Side-chain swaps in a minibinder against an MGMT family protein

The target is an MGMT family protein from Xanthomonadales.

Target sequence: MAATSSSDESTRRILAAVRAIPPGQVAGYGEVAHRAGLPGRARLAARVLAGNGDPELPWHRVLRADGRIAFPEGSAGYREQCQRLRAEGVRVEGGRVKRQRGPRDLDEAVWGPDSGA

Starting binder sequence: SPAEEALVLQFMAAMFAFVEDLKNGPPGEEEAKEVKAFLKENKKRARELKKKSDYGEYLSALLAAMDQ

Predicted starting complex, target first:
Amino acid sequence: MAATSSSDESTRRILAAVRAIPPGQVAGYGEVAHRAGLPGRARLAARVLAGNGDPELPWHRVLRADGRIAFPEGSAGYREQCQRLRAEGVRVEGGRVKRQRGPRDLDEAVWGPDSGA
Amino acid sequence: SPAEEALVLQFMAAMFAFVEDLKNGPPGEEEAKEVKAFLKENKKRARELKKKSDYGEYLSALLAAMDQ
């Protein structure tokens, strides 16, 4: 694997981090990158997902920071992502997923913009 | 097909998120080359998908956003 570029390794790690999100849970692009060992690389995580060829990737579980859906409000994609999340028991209100009360495993205080490294 | 639809939706979701992030933080010098190449490649891809899918107006909106 060292013979492949480091970008191939980053791609594998990002996709593995997305696949690891269980049904009923969500993560931001920055959280995905952080879990992949690439803190501060939310934009890279988005590029990787844009180029992914696996139709079974749970892309719907990945959101903007603060839990916002990236699709324009009212679009077909917005409704589809909401529908998939709701089918997994996720509450979506006003284009935003409410964080679970309790454990801080997806809490912005641990993984959000002020967590740093 | 359901598989093709999933890939188009994933592409659009990620690209809208990418473009929104660019508005919040312009790329540094080294990243700028990667961003330019990425946008060029994916503008072509978005135009091709527009011919084949029911998401045409959203792909048009995405193309406009990438031209900033």

All structures and binding effects described here are computed, and none has been measured.

The first mutant carries p.Gln10Met in helix 1 of the binder and is predicted to be beneficial. Gln10 hydrogen-bonds to target Asn52, including its backbone, and lies against target Leu57 and Trp59. Methionine gives up the hydrogen bonds but keeps all three neighbors, suggesting that this site values nonpolar contact more. This mutant becomes the incumbent, the design on which further swaps are made.

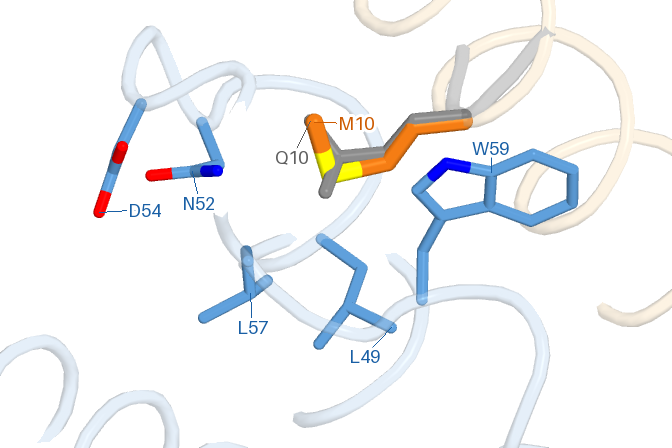
The p.Gln10Met swap near target Asn52, Leu57 and Trp59, with the old side chain gray, the new one orange and target residues blue. Dashes in these pictures mark polar contacts in a single prediction; the text follows the consensus of the predictions, so the two can differ.

Combining p.Phe16Ile with p.Glu31Gln ranks lower than the incumbent. Isoleucine still meets target Ala70 and Phe71 but no longer reaches Pro72, which binder Tyr58 now touches. In helix 2, uncharged Gln31 loses the salt bridge to target Arg43. Either loss could be responsible, and neither swap is kept.

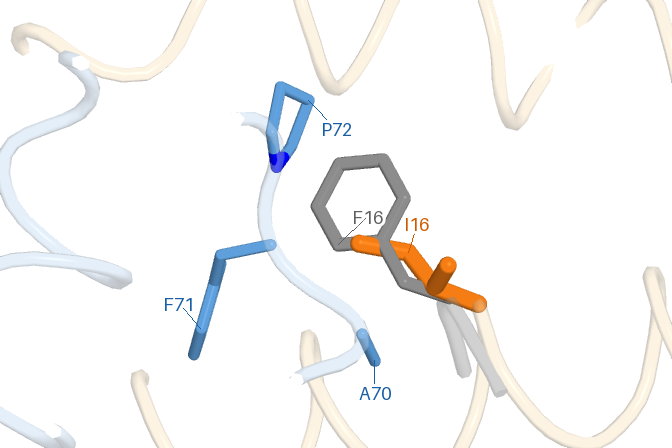
The p.Phe16Ile swap beside target Ala70, Phe71 and Pro72.

With p.Ala6Phe, predicted binding is reduced. The methyl group of Ala6 rests on target Pro55, whereas the phenyl ring lies against target Arg84 instead. A bulky side chain may fit poorly at this end of helix 1, and alanine stays.

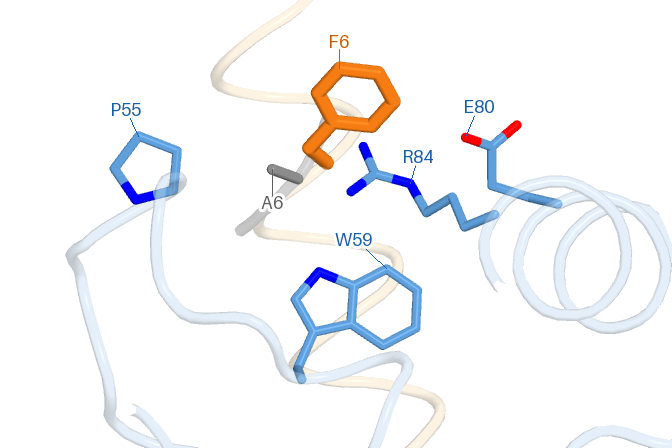
The p.Ala6Phe swap with target Pro55, Trp59, Glu80 and Arg84.

The pair p.Phe11Tyr and p.Met12Trp is strongly disfavored by the calculation. Binder position 11 touches target Ala50 before and after, and position 12 likewise stays on target Phe71. Both side chains grow, but their unchanged partners do not explain the penalty. The incumbent stands.

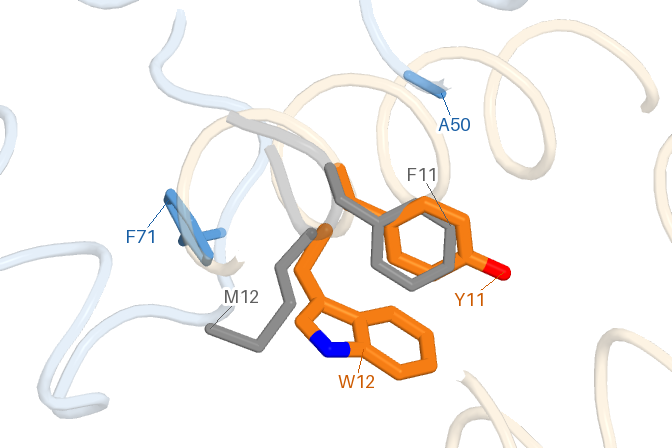
The p.Phe11Tyr and p.Met12Trp swaps beside target Ala50 and Phe71.

The swap p.Pro27Ile is predicted to be neutral. From the loop after binder helix 1, proline and isoleucine alike only graze target Arg43, so there is probably little to gain or lose. Proline is retained.

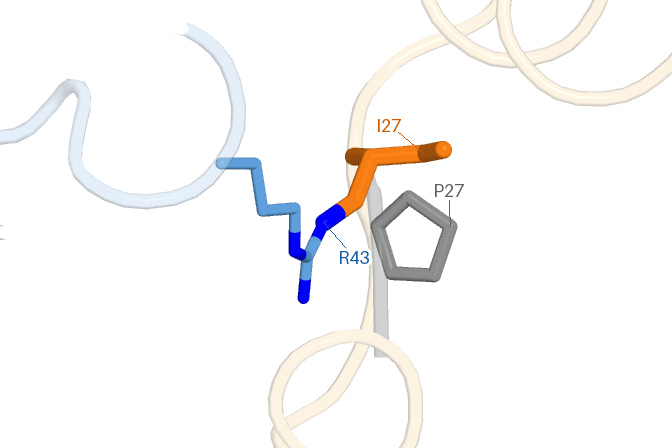
The p.Pro27Ile swap near target Arg43.

With p.Arg45Lys in helix 2, predicted binding is essentially unchanged. Both side chains are long and positively charged, and both donate a hydrogen bond to the backbone of target Ala50. They appear interchangeable here, and the incumbent keeps arginine.

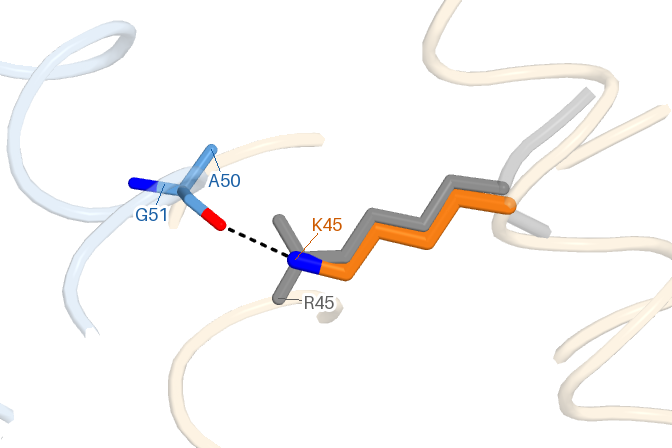
The p.Arg45Lys swap beside target Ala50 and Gly51.

On its own, p.Met12Trp is predicted to be strongly deleterious. Tryptophan meets target Phe71 as methionine does, while binder Met10 and Ala14 add contacts with target Leu49 and Ala46, respectively. The contacts give no clear cause, though a rigid indole may adapt to this surface less well than a flexible chain. The swap is dropped, and it could by itself account for the earlier result with p.Phe11Tyr.

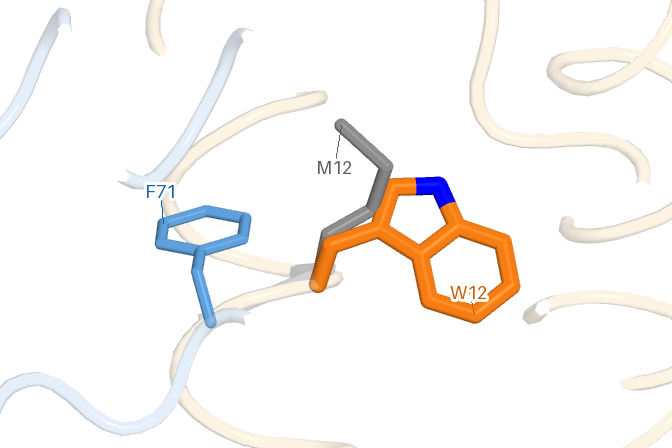
The p.Met12Trp swap against target Phe71.

A mutant bearing p.Phe16Gly and p.Tyr58Asp ranks higher. Glycine surrenders the ring's contacts with target Ala70, Phe71 and Pro72. In helix 3, where Tyr58 leans on target Ser75, Asp58 hydrogen-bonds to the backbone of target Ala76 and Gly77. These residues begin a helix, where exposed amide groups generally suit a carboxylate. Binder Glu20 also gains salt bridges to target Arg64 and Arg68. The new polar contacts may outweigh the lost packing, but neither swap can be credited alone. Both enter the incumbent.

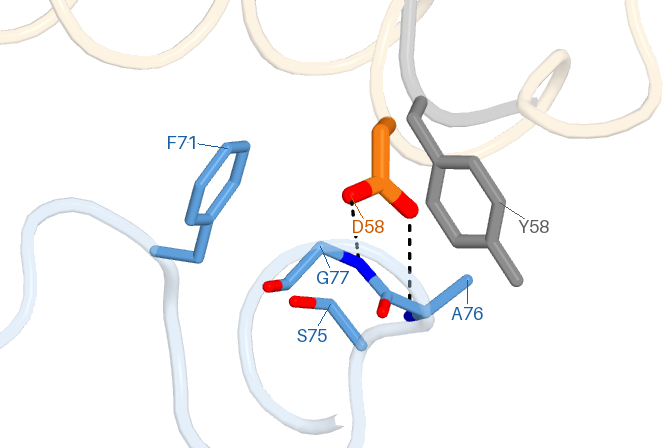
The p.Tyr58Asp swap beside target Ser75, Ala76 and Gly77.

Applying p.Gly16Phe together with p.Phe18Tyr is computed to be favorable. The restored Phe16 again covers target Ala70, Phe71 and Pro72, while Tyr18 keeps its predecessor's contacts with target Arg43, Ala46 and Arg47. Binder Asp58 adds a hydrogen bond to target Ser75, and binder Glu20 loses its salt bridges. Recovered aromatic packing is a plausible reason, although the tyrosine's share cannot be separated. This mutant becomes the incumbent.

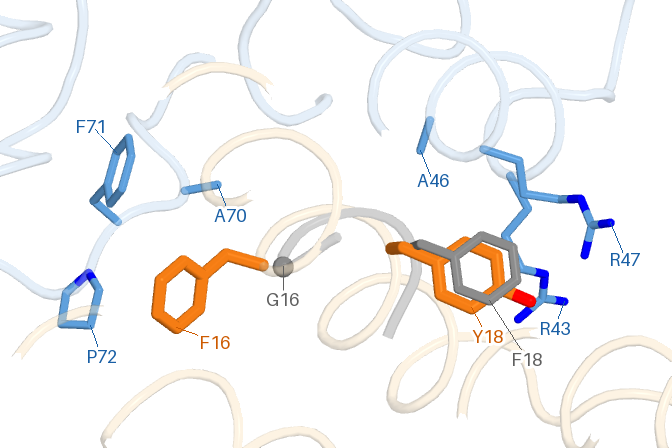
The p.Gly16Phe and p.Phe18Tyr swaps with target Arg43, Ala46, Arg47, Ala70, Phe71 and Pro72.

The combination of p.Leu22Asp and p.Glu34Gln ranks far lower. Asp22 touches target Arg43 as leucine does and adds a salt bridge, but binder Asp21 loses its own bridge to that arginine. Gln34 gives up the glutamate's salt bridge and packing with target Arg47. The binder also shifts on the target, and its Tyr18 leaves target Ala46. The new charge pair apparently cannot repay these disruptions, and both swaps are discarded.

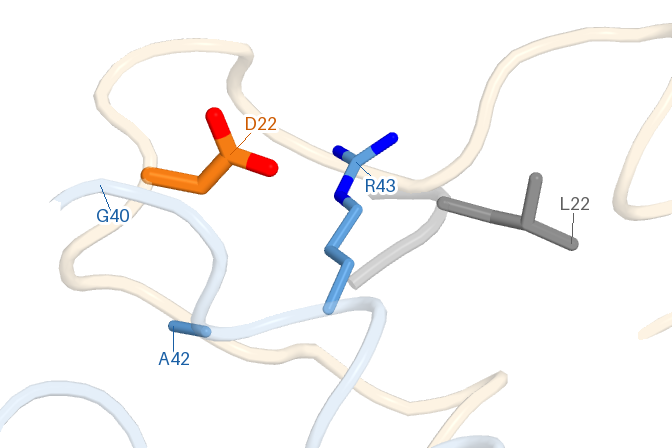
The p.Leu22Asp swap near target Gly40, Ala42 and Arg43, with the old binder laid onto the new pose.

Together, p.Ala14Met and p.Phe38Ile are computed to be highly unfavorable. Ala14 sits against target Leu49 and Ala50, and methionine extends further to target Tyr29, Trp59 and Val62. Ile38 remains on target Arg47, though without a flat ring to offer it. Crowding at position 14 or poorer packing at 38 could be the cause, and a regained salt bridge from binder Glu20 to target Arg64 does not compensate. Neither swap is carried forward.

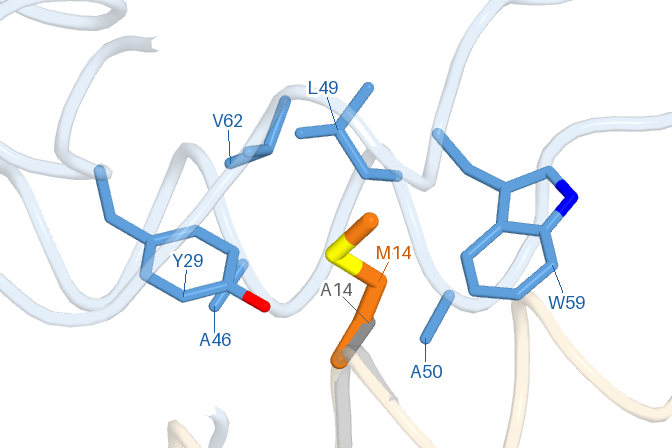
The p.Ala14Met swap among target Tyr29, Leu49, Ala50, Trp59 and Val62.

Pairing p.Ala6Met with p.Phe11Glu is disfavored by the calculation. Met6 keeps the contact with target Pro55 and also reaches target Arg84. Glu11 nearly loses the contact that Phe11 makes with target Ala50, and binder Arg45 no longer hydrogen-bonds to that residue's backbone. Added bulk at one site, lost nonpolar cover at the other, or both may matter. The incumbent is unchanged.

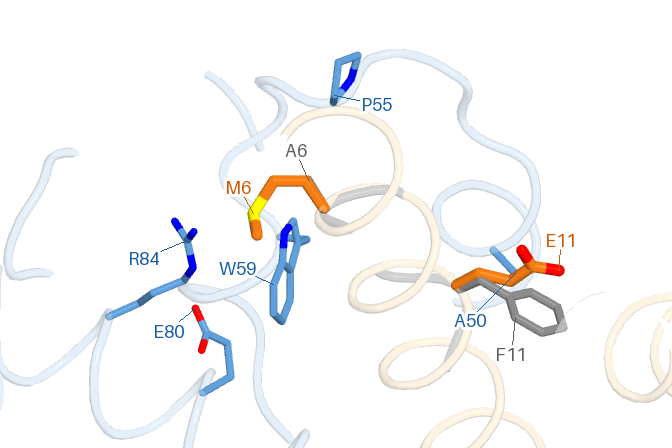
The p.Ala6Met and p.Phe11Glu swaps with target Ala50, Pro55 and Arg84.

The single swap p.Ala6Tyr is predicted to be deleterious. Tyrosine holds on to target Pro55 and extends to target Arg84, but binder Ala3 comes away from Pro55. Relief of a like-charge approach between binder Glu5 and target Glu80 is not enough to offset the cost. Every mutant with a larger residue here ranks lower, which suggests limited room, so alanine remains.

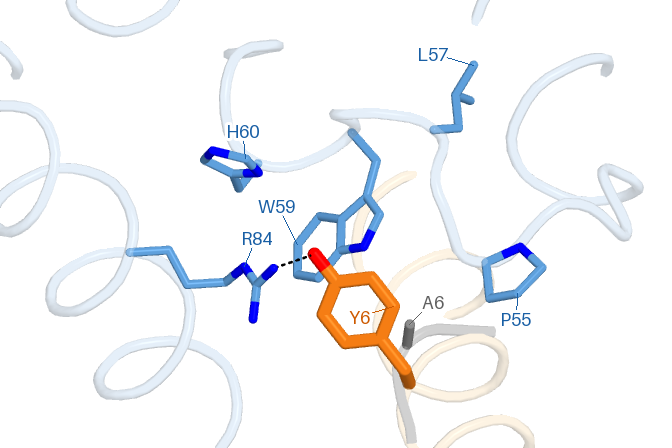
The p.Ala6Tyr swap near target Pro55, Trp59 and Arg84.

The p.Glu20Ile mutant ranks about level with the incumbent. Isoleucine lies against target Arg64, as glutamate does, and also touches target Ala70. Glu20 forms no salt bridge in the incumbent, which may be why its charge seems dispensable. The swap is not adopted.

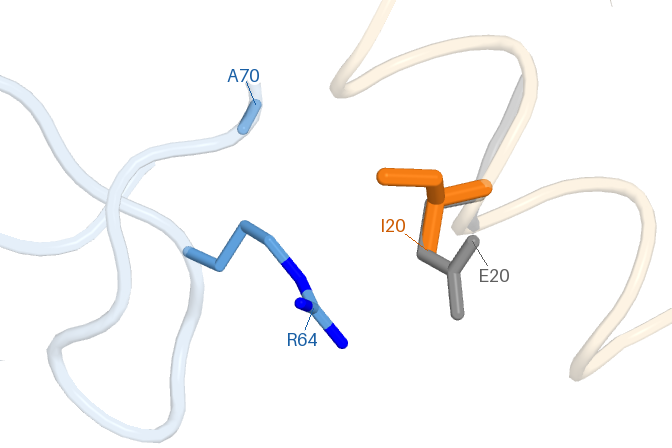
The p.Glu20Ile swap beside target Arg64 and Ala70.

With p.Met10Tyr and p.Tyr18Arg, predicted binding is greatly reduced. The calculation cannot place this binder reliably, so its contacts are unknown. Tyrosine may be too bulky for the methionine's site by target Asn52, Leu57 and Trp59, and arginine would bring positive charge to where Tyr18 meets target Arg43 and Arg47. Both swaps are set aside.

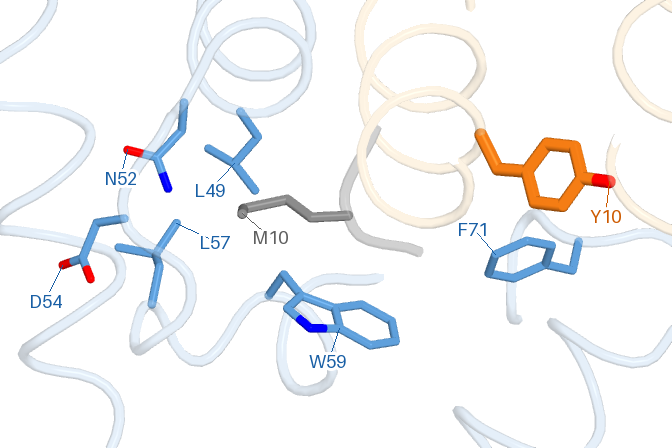
The p.Met10Tyr swap near target Asn52, Leu57 and Trp59, with the mutant laid onto the earlier design's pose.

The mutant with p.Ala13Arg and p.Phe38Pro is predicted to be strongly deleterious. Arg13 keeps the alanine's contacts with target Trp59 and Phe71, reaches target Gln81, and hydrogen-bonds to target Tyr29 and the backbone of Trp59 and Val62. Pro38 loses touch with target Arg47, and binder Glu34 loses its salt bridge to the same residue. Burying a charge at position 13 may be costly, and proline, lacking an amide hydrogen, may distort helix 2. Neither swap is kept.

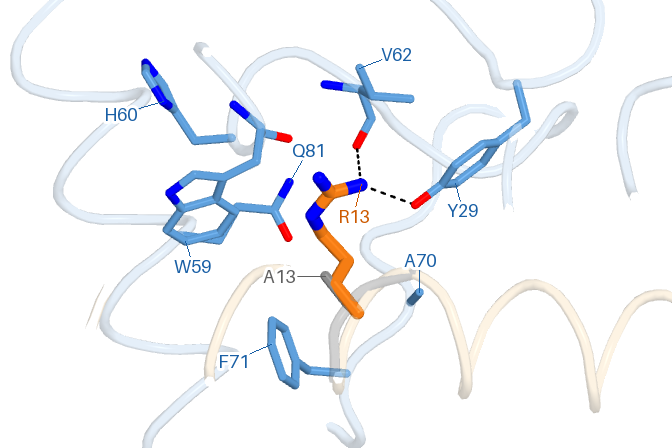
The p.Ala13Arg swap among target Tyr29, Trp59, Val62, Phe71 and Gln81.

The best design overall carries p.Gln10Met, p.Phe18Tyr and p.Tyr58Asp. It ranks far higher than the starting binder, and its interface is predicted with confidence.

Final binder sequence: SPAEEALVLMFMAAMFAYVEDLKNGPPGEEEAKEVKAFLKENKKRARELKKKSDYGEDLSALLAAMDQ

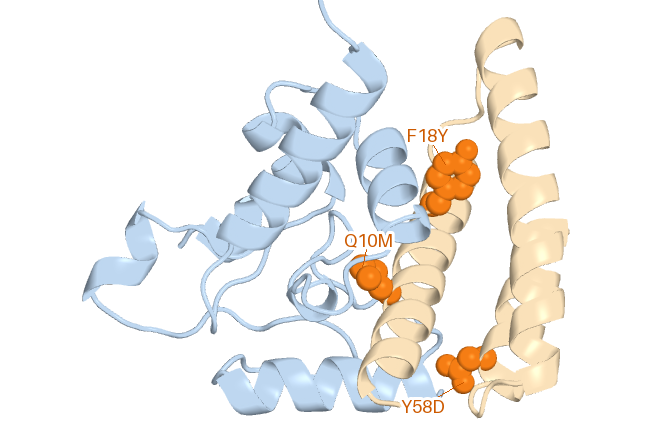
The final complex, with the target pale blue, the binder pale orange and side chains that differ from the start as orange spheres.

The predictions favor a binder whose helix 1 presents a largely nonpolar face with carefully matched side-chain sizes. Methionine suits position 10, beside target Leu57 and Trp59, and position 12, on target Phe71. Alanine is preferred at 6. On the less direct evidence of paired swaps, so are alanines at 13 and 14 and aromatic rings at 11, 16 and 18, and at 38 in helix 2.

Around this face, the favored design sets binder Asp21 and Glu31 against target Arg43, binder Glu34 against target Arg47, and binder Asp58 at the target helix beginning with Ala76. Position 45 accepts arginine or lysine, and positions 20 and 27 tolerate isoleucine. The predictions argue against bulk at 6 and tryptophan at 12 and, more tentatively, against new charges in the nonpolar face, proline in helix 2 and disturbing the salt bridges to target Arg43 and Arg47. Extra contacts alone are a poor guide, since several mutants gain them and still rank far lower.